# Mutating a nanobody against ureidoglycolate hydrolase

Target, a bacterial ureidoglycolate hydrolase: MQIEAVNVLESDFSPYGRVYDMKSSQGSTDPATRTIHSEGPGWSDSYTVNPLISSNGSLGFTLGSACPFSSAKMERHLLTEEALFCAADPIVLAVAAPTEEDYPSAENIRAFVIEPGTVVVLNKGTWHDACHGVERAAHYYWMATCGLGASPWVEVKGGPVLVTAPEPANG

Starting nanobody: QVQLQESGGGLVQPGGSLRLSCAASGDISNFIGVGWYRQSPGKQRELVATILNNGDAEHVYSVKGRFTISRENAKNAWYLQMNSLKPEDTGVYYCHAGDYFGRESWGQGTQVTVSS

Computed backbone of the complex, before any changes:
Amino acid sequence: MQIEAVNVLESDFSPYGRVYDMKSSQGSTDPATRTIHSEGPGWSDSYTVNPLISSNGSLGFTLGSACPFSSAKMERHLLTEEALFCAADPIVLAVAAPTEEDYPSAENIRAFVIEPGTVVVLNKGTWHDACHGVERAAHYYWMATCGLGASPWVEVKGGPVLVTAPEPANG
Amino acid sequence: QVQLQESGGGLVQPGGSLRLSCAASGDISNFIGVGWYRQSPGKQRELVATILNNGDAEHVYSVKGRFTISRENAKNAWYLQMNSLKPEDTGVYYCHAGDYFGRESWGQGTQVTVSS
Repeated sequence: MQIEAVNVLESDFSPYGRVYDMKSSQGSTDPATRTIHSEGPGWSDSYTVNPLISSNGSLGFTLGSACPFSSAKMERHLLTEEALFCAADPIVLAVAAPTEEDYPSAENIRAFVIEPGTVVVLNKGTWHDACHGVERAAHYYWMATCGLGASPWVEVKGGPVLVTAPEPANG
Repeated sequence: QVQLQESGGGLVQPGGSLRLSCAASGDISNFIGVGWYRQSPGKQRELVATILNNGDAEHVYSVKGRFTISRENAKNAWYLQMNSLKPEDTGVYYCHAGDYFGRESWGQGTQVTVSS
């Protein structure tokens, strides 16, 4: 099975979590994803109105290989959200929504491109793989409550799923 | 150093109940939370239930409604109440704790066998 990632800002991400467009000067009208913009001499910023995670958070930094990649196993975090955003280069995130089963299924996997300036926050219990770079290996940051035990990576039923990035713009 | 010790395992008939206990010795002031895991022969260790120090708890779907993880009144002990046990619940059950300094502790495990 093969799927192509789509831009997270051009998609309905709500089954999996929330999306913040941190580059938007007006932010979102959705109360769940609202940001506040401010500026001063030599700077401008935006911040999220709602907390990204509901408990104490650790900041992580992960290197993912380039697309395409094979998603054969996924993990989930039952008691923490996970915020994710790229360091410099765009990344691809493969996810599956929770079901009444304790494993992810290939038919439920979707993949999304997260570009610089976009923050994704996964709901508790959302199945996910490590992110991968769109064109090249890429680092990304994440925030979650850590130390809740080793998260077993669970085999994708009916997998693996080959995940491809969209073709890059002319450059 | 924190050490964890499980107890309460045993042989039980389908439909029966067991209560597992996880006792911690040492300084637990920096714990984030505790999890129960189980392992059947030849399979990877699987999460069963987890609880944060703030009391938030969750269970995997296969045990939801039958198992309850708990910690009572700031004790150095955690419990897994296991009701309506099924043969597929058979395995070695491990208690796990992690702390804010990245240290992890596992117990030695307690055997649960559900058979008629």

The site is built from target loops. The target's Leu78 and Leu79 form a hydrophobic patch under the binder's CDR2, one of its three variable loops. The target stretch from Gly147 to Ala150 meets CDR1, CDR3 and framework Tyr37. Binder residues Val60 to Ser62 lie against the target's acidic Glu100 to Asp102, while CDR3 also reaches target Asn56. Numbering is sequential along each chain, with no antibody scheme applied.

All structures and binding outcomes here are computed predictions rather than measurements. Each trial mutates the baseline, the best design so far, and is compared with it.

## Trial 1: H96F and Y100F

In the binder's CDR3, His96 rests on target Gly149 and Tyr100 hydrogen-bonds to target Asn56. Changing both to phenylalanine is predicted to be harmful, so the baseline stands. Phe96 touches target Leu148 as well as Gly149, and binder Leu47 meets target Leu78, but Phe100 lies against Asn56 without the hydrogen bond. This trial alone cannot say which mutation is responsible.

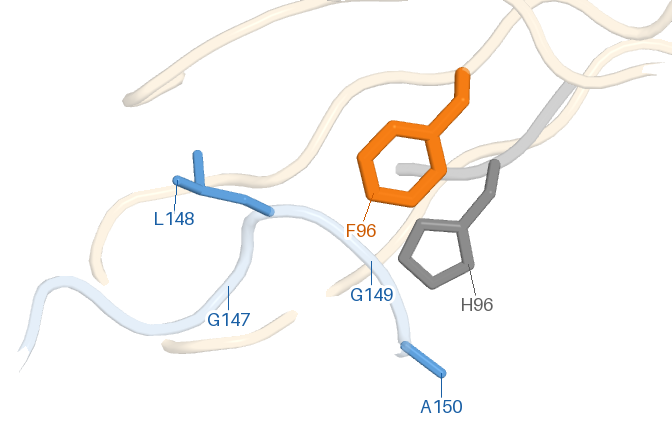
H96F beside target Gly147 to Ala150, with the old side chain gray, the new one orange and target residues blue. These views use one predicted model apiece and draw its polar contacts as dashes; only those that persist from model to model count as bonds in the text.

## Trial 2: E58Q

Binder Glu58, in CDR2, lies across target Leu78 and Leu79. Glutamine, similar in shape but uncharged, is predicted to be harmful and is dropped. It touches both leucines too, so the contacts do not explain the loss. The negative charge may matter at longer range.

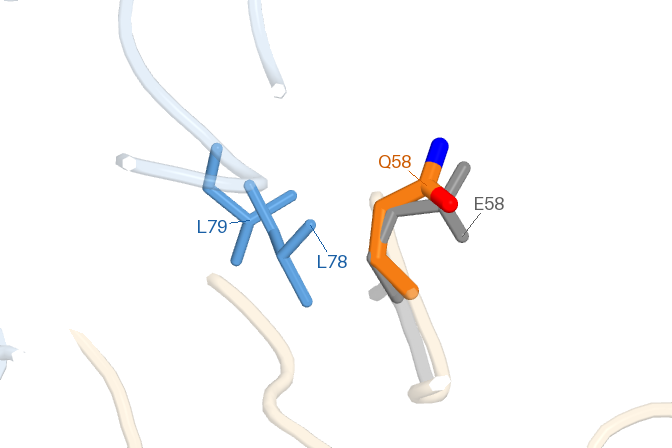
E58Q with target Leu78 and Leu79.

## Trial 3: D56N

Asp56, also in CDR2, only grazes target Leu79. Swapping it for its neutral amide, asparagine, is predicted to be harmful, and aspartate stays. The variant cannot be placed reliably on the target, leaving no contacts to read. Because the shape hardly changes, the lost charge is the likeliest cause.

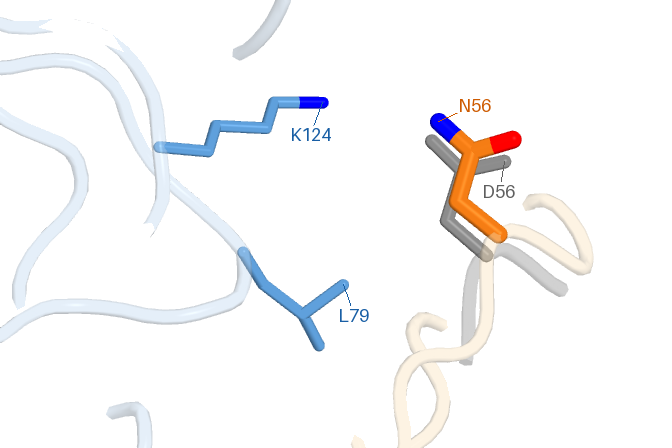
D56N near target Leu79 and Lys124.

## Trial 4: E58F

Phenylalanine replaces binder Glu58 over target Leu78 and Leu79. The mutation is predicted to be very harmful and is discarded. No dependable bound arrangement emerges. An aromatic ring might seem suited to two leucines, but it removes the charge and adds bulk, and either could count against it.

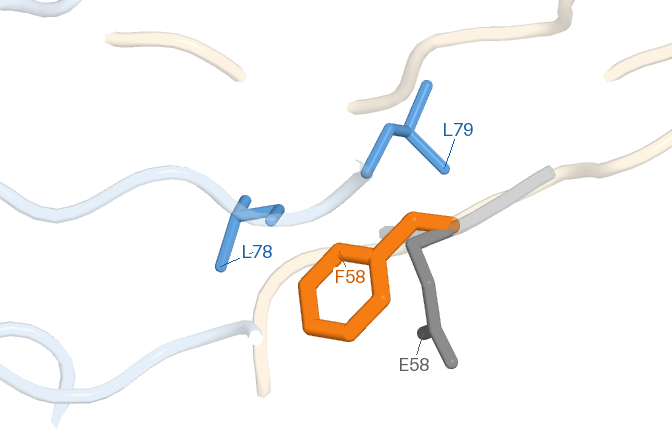
E58F beside target Leu78 and Leu79.

## Trial 5: E58D

This mutation shortens binder Glu58, which spans target Leu78 and Leu79, by one carbon. It is predicted to be harmless but brings no gain, so the baseline keeps glutamate. Asp58 retains only Leu78, which binder Leu47 and Thr50 now touch too. Taken with glutamine and phenylalanine, this suggests that charge matters more here than reach.

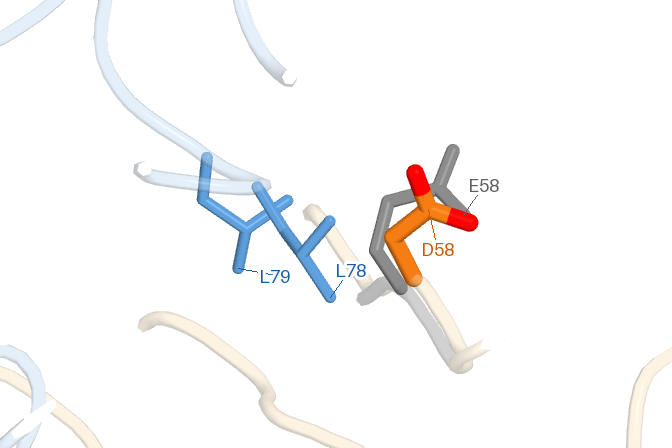
E58D next to target Leu78 and Leu79.

## Trial 6: D56Y

Binder Asp56, at the fringe of target Leu79, becomes tyrosine. The prediction is that this is very harmful, and the baseline is unchanged. The modelled complex is too uncertain to interpret. Tyrosine removes the charge as asparagine does, and its large ring may account for the heavier penalty.

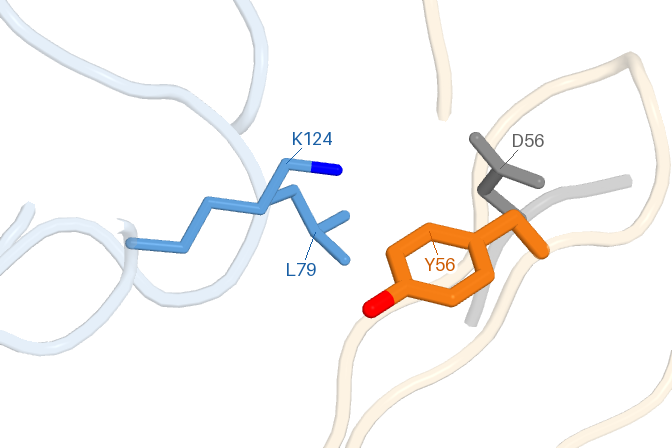
D56Y with target Leu79 and Lys124.

## Trial 7: G98Q

Gly98, in CDR3, has only marginal contact with target Gly147. Putting glutamine there is predicted to be harmful, so glycine remains. Gln98 does settle against Gly147, but binder Ile32 loses target Leu148 and binder Tyr100 loses its hydrogen bond to target Asn56. Making room for a side chain probably disturbs the neighbouring loops.

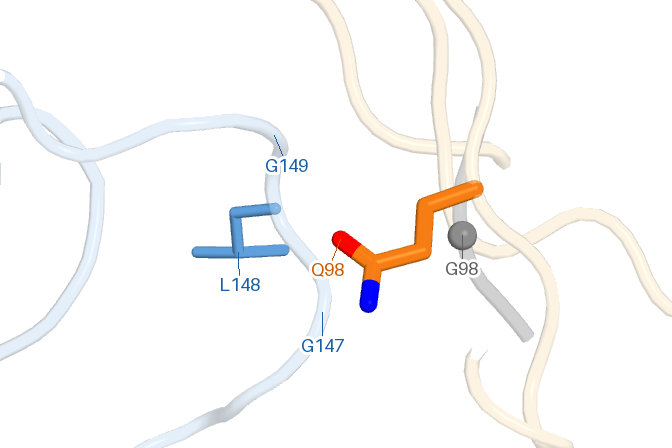
G98Q beside target Gly147, Leu148 and Gly149.

## Trial 8: A57V

Binder Ala57 just brushes target Leu79 from CDR2. The larger, branched valine is predicted to be harmful and is not kept. The variant has no trustworthy placement, so contacts offer no explanation. Branching next to the backbone may strain this part of the loop.

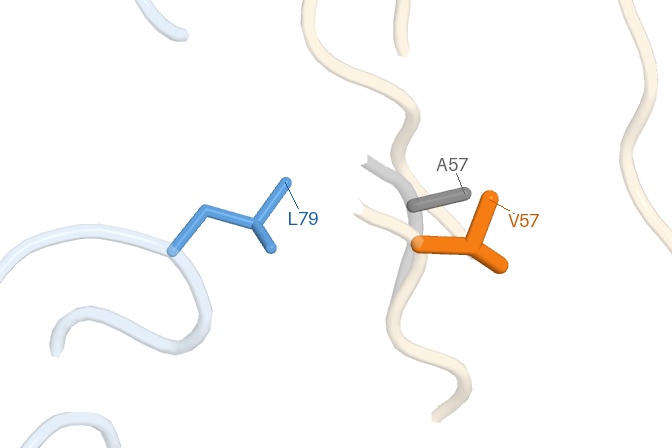
A57V near target Leu79.

## Trial 9: H59L

His59, at the end of CDR2, scarcely reaches target Leu78. Leucine is predicted to be neutral here, leaving the baseline as it is. Leu59 makes equally little contact, which suggests that the position is too peripheral for a hydrophobic side chain to join the patch.

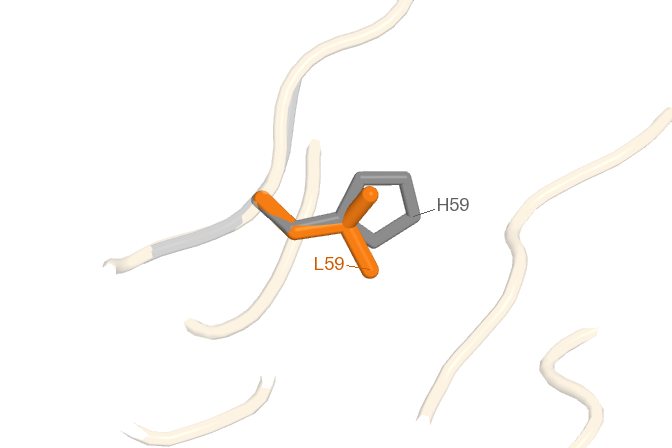
H59L, with no target residue close enough to be drawn.

## Trial 10: H59S and Y100F

Serine replaces binder His59, on the edge of target Leu78, while phenylalanine replaces binder Tyr100, the hydrogen-bond partner of target Asn56. Together they are predicted to be harmless, with no advantage to carry forward. Ser59 skims Leu78, and Phe100 hardly meets Asn56. Neither the histidine ring nor the tyrosine hydroxyl appears essential.

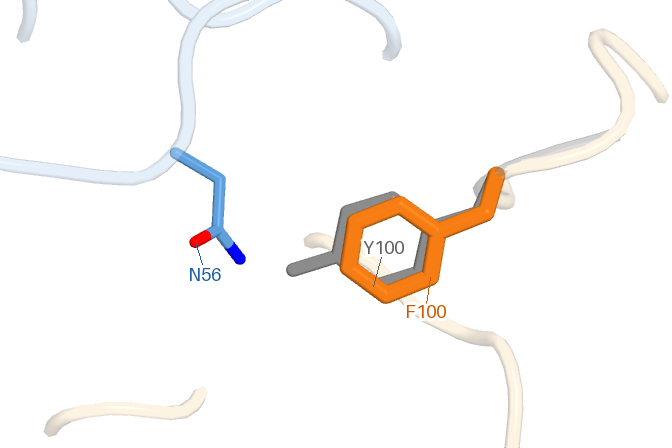
Y100F, one of the two mutations, with target Asn56.

## Trial 11: Y100F

Here the only change is to remove the hydroxyl from binder Tyr100, which hydrogen-bonds to target Asn56. The effect is predicted to be neutral, and tyrosine stays. Phe100 keeps only faint contact with Asn56, so the bond seems to be worth little, perhaps because water can replace it. This points to H96F as the likely source of harm in trial 1.

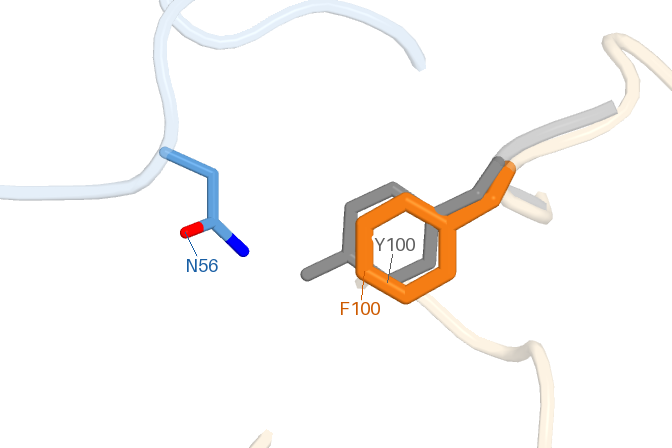
Y100F beside target Asn56.

## Trial 12: G98E

Binder Gly98, in glancing contact with target Gly147, becomes glutamate. This is predicted to be very harmful, and glycine is retained. The binder finds no convincing position on the target. With glutamine also unfavourable, the loop probably needs glycine's small size or flexibility, and a charge in a tight space may add to the cost.

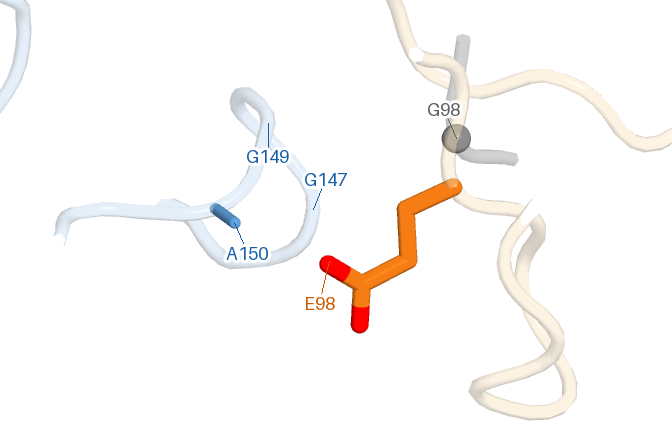
G98E near target Gly147, Gly149 and Ala150.

## Trial 13: T50V

Thr50, in CDR2, sits against target Leu79. Valine, which trades its hydroxyl for a methyl group, is predicted to be harmless but no improvement, and is not adopted. Val50 keeps the Leu79 contact, and binder Leu47 picks up target Leu78. The hydroxyl appears dispensable.

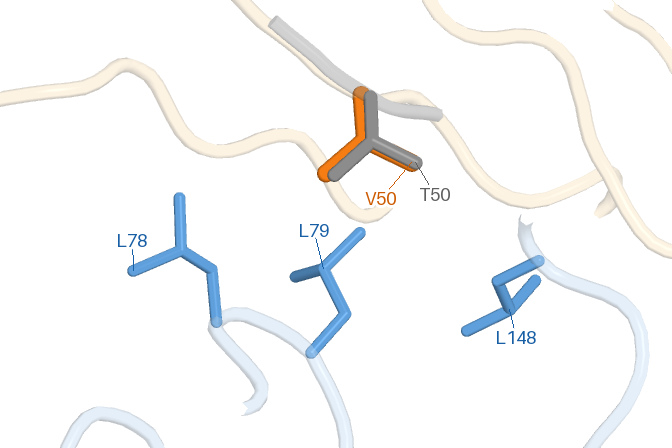
T50V with target Leu78, Leu79 and Leu148.

## Trial 14: D56E

Binder Asp56, barely within reach of target Leu79, is lengthened by one carbon. The mutation is predicted to be helpful, and it enters the baseline. Glu56 rests against Leu79 and forms a salt bridge with target Lys124. The extra length apparently brings the carboxylate to the lysine, and that nearby positive charge could also explain why uncharged asparagine and tyrosine fare poorly.

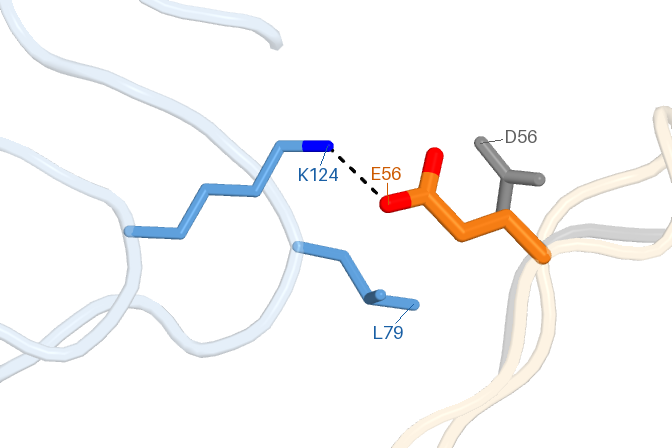
D56E beside target Leu79 and Lys124.

## Trial 15: T50L and L52G

In CDR2, Thr50 touches target Leu79, while Leu52 touches both Leu79 and target Leu148. Enlarging the first to leucine and reducing the second to glycine is predicted to be helpful, so both mutations join E56 in the baseline.

Leu50 lies against Leu79, while Gly52 has little contact with either target leucine. Binder Tyr100 also loses its hold on target Asn56, consistent with that contact being expendable. These contacts do not explain the gain. Moving the bulk may let CDR2 sit more comfortably, but neither mutation can be credited alone.

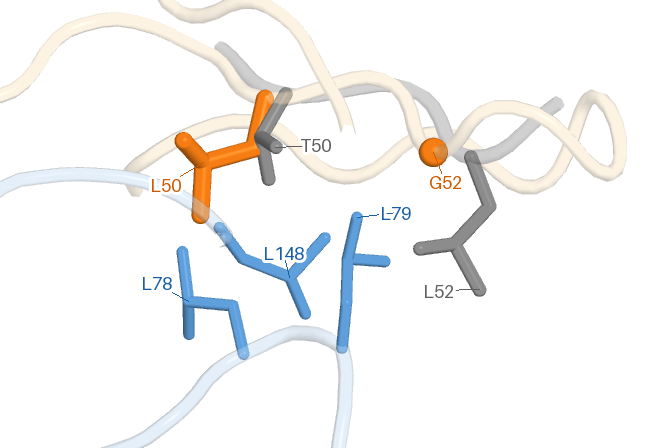
T50L and L52G with target Leu78, Leu79 and Leu148.

## Trial 16: I32V

Ile32, in CDR1, leans on target Gly147 and Leu148. Trimming it to valine is predicted to be helpful, and this variant becomes the baseline. Val32 keeps both contacts, binder Gly33 gains a backbone-to-backbone hydrogen bond with Gly147, and binder His96 and Trp106 now meet target Ala150. The smaller side chain probably lets this glycine-rich target loop come closer.

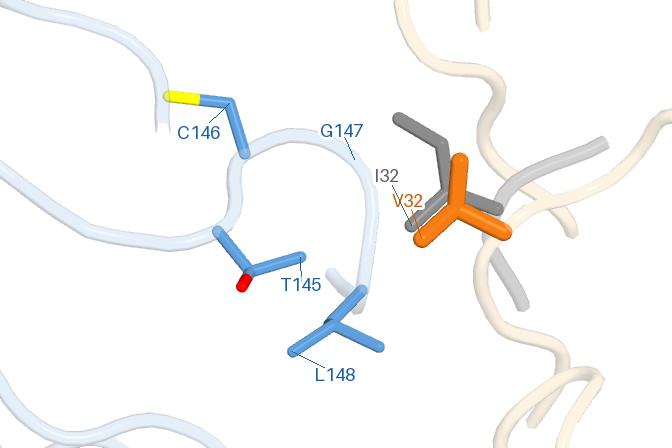
I32V beside target Thr145 to Leu148.

## Trial 17: L50F and E56Y

Binder Leu50 and Glu56 both touch target Leu79, and Glu56 also pairs with target Lys124. Making them phenylalanine and tyrosine is predicted to be very harmful, so neither change is kept. No reliable complex is modelled. Crowding around Leu79 and loss of the salt bridge are both plausible, and this trial cannot separate them.

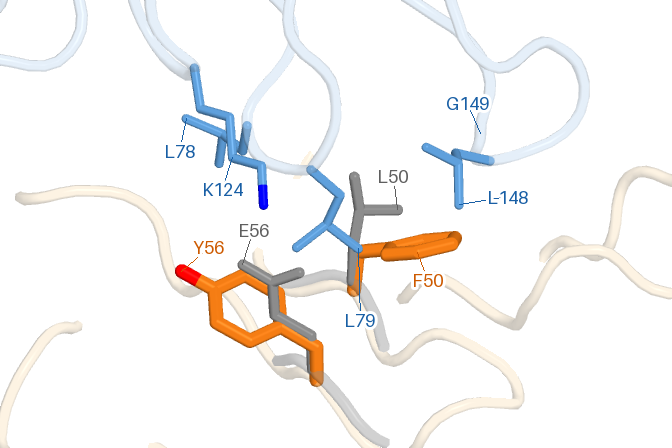
L50F and E56Y, laid onto the baseline's pose, with target Leu78, Leu79, Lys124, Leu148 and Gly149.

## Trial 18: E56Y

Tyrosine alone replaces binder Glu56, the residue linking target Leu79 and Lys124. It too is predicted to be very harmful, and the baseline holds. Tyr56 makes only slight contact with either residue, and the salt bridge is gone, supporting the need for an acid here. This mutation could account for trial 17 by itself, leaving the effect of L50F unknown.

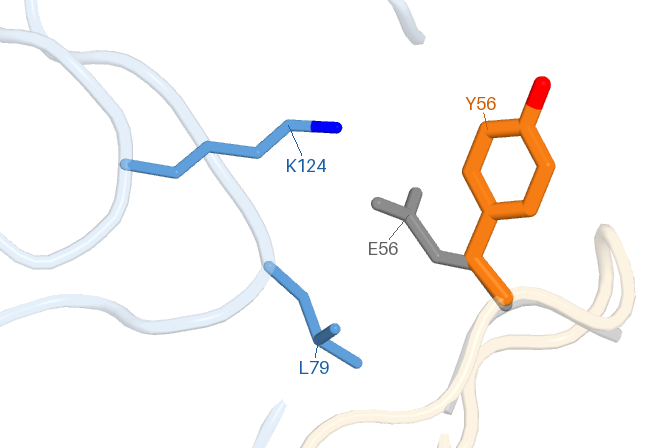
E56Y near target Leu79 and Lys124.

## The final design

The best design carries I32V, T50L, L52G and D56E. It is predicted to bind far better than the starting nanobody, and its interface is modelled with confidence.

Final sequence: QVQLQESGGGLVQPGGSLRLSCAASGDISNFVGVGWYRQSPGKQRELVALIGNNGEAEHVYSVKGRFTISRENAKNAWYLQMNSLKPEDTGVYYCHAGDYFGRESWGQGTQVTVSS

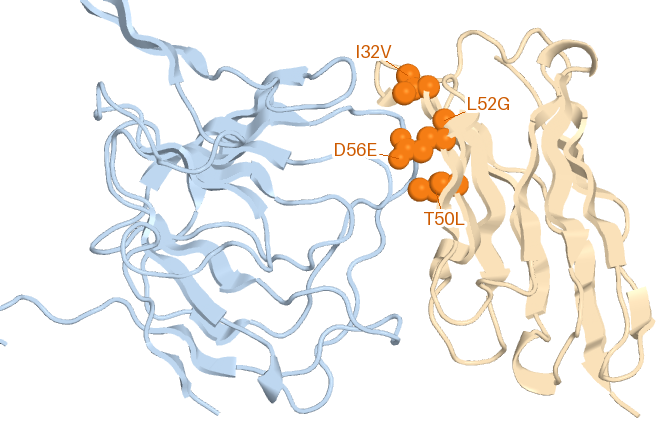
The whole final complex, with the target pale blue, the binder pale orange and side chains that differ from the start as orange spheres.

## What this target wants from a binder

Around target Leu78 and Leu79, the predictions favor aliphatic packing flanked by acids. Binder Leu47 and Leu50 cover the patch, with Leu50 favored in combination with Gly52. Position 56 does best with glutamate, long enough to reach target Lys124, while position 58 accepts either acid.

Along target Gly147 to Ala150, they favor a close fit. Compact Val32 and Gly98 appear to leave room for the loop, binder Gly33 and Tyr37 hydrogen-bond to its backbone, and His96 and Trp106 rest against it. Binder Val60, Tyr61 and Ser62 hold the target's Glu100 and Asp102 through packing and hydrogen bonds, although no trial tests them.

Binder positions 59 and 100 tolerate the substitutions tried. The predictions argue against amides or aromatic rings at 56 and 58, long side chains at 98, valine at 57 and probably phenylalanine at 96.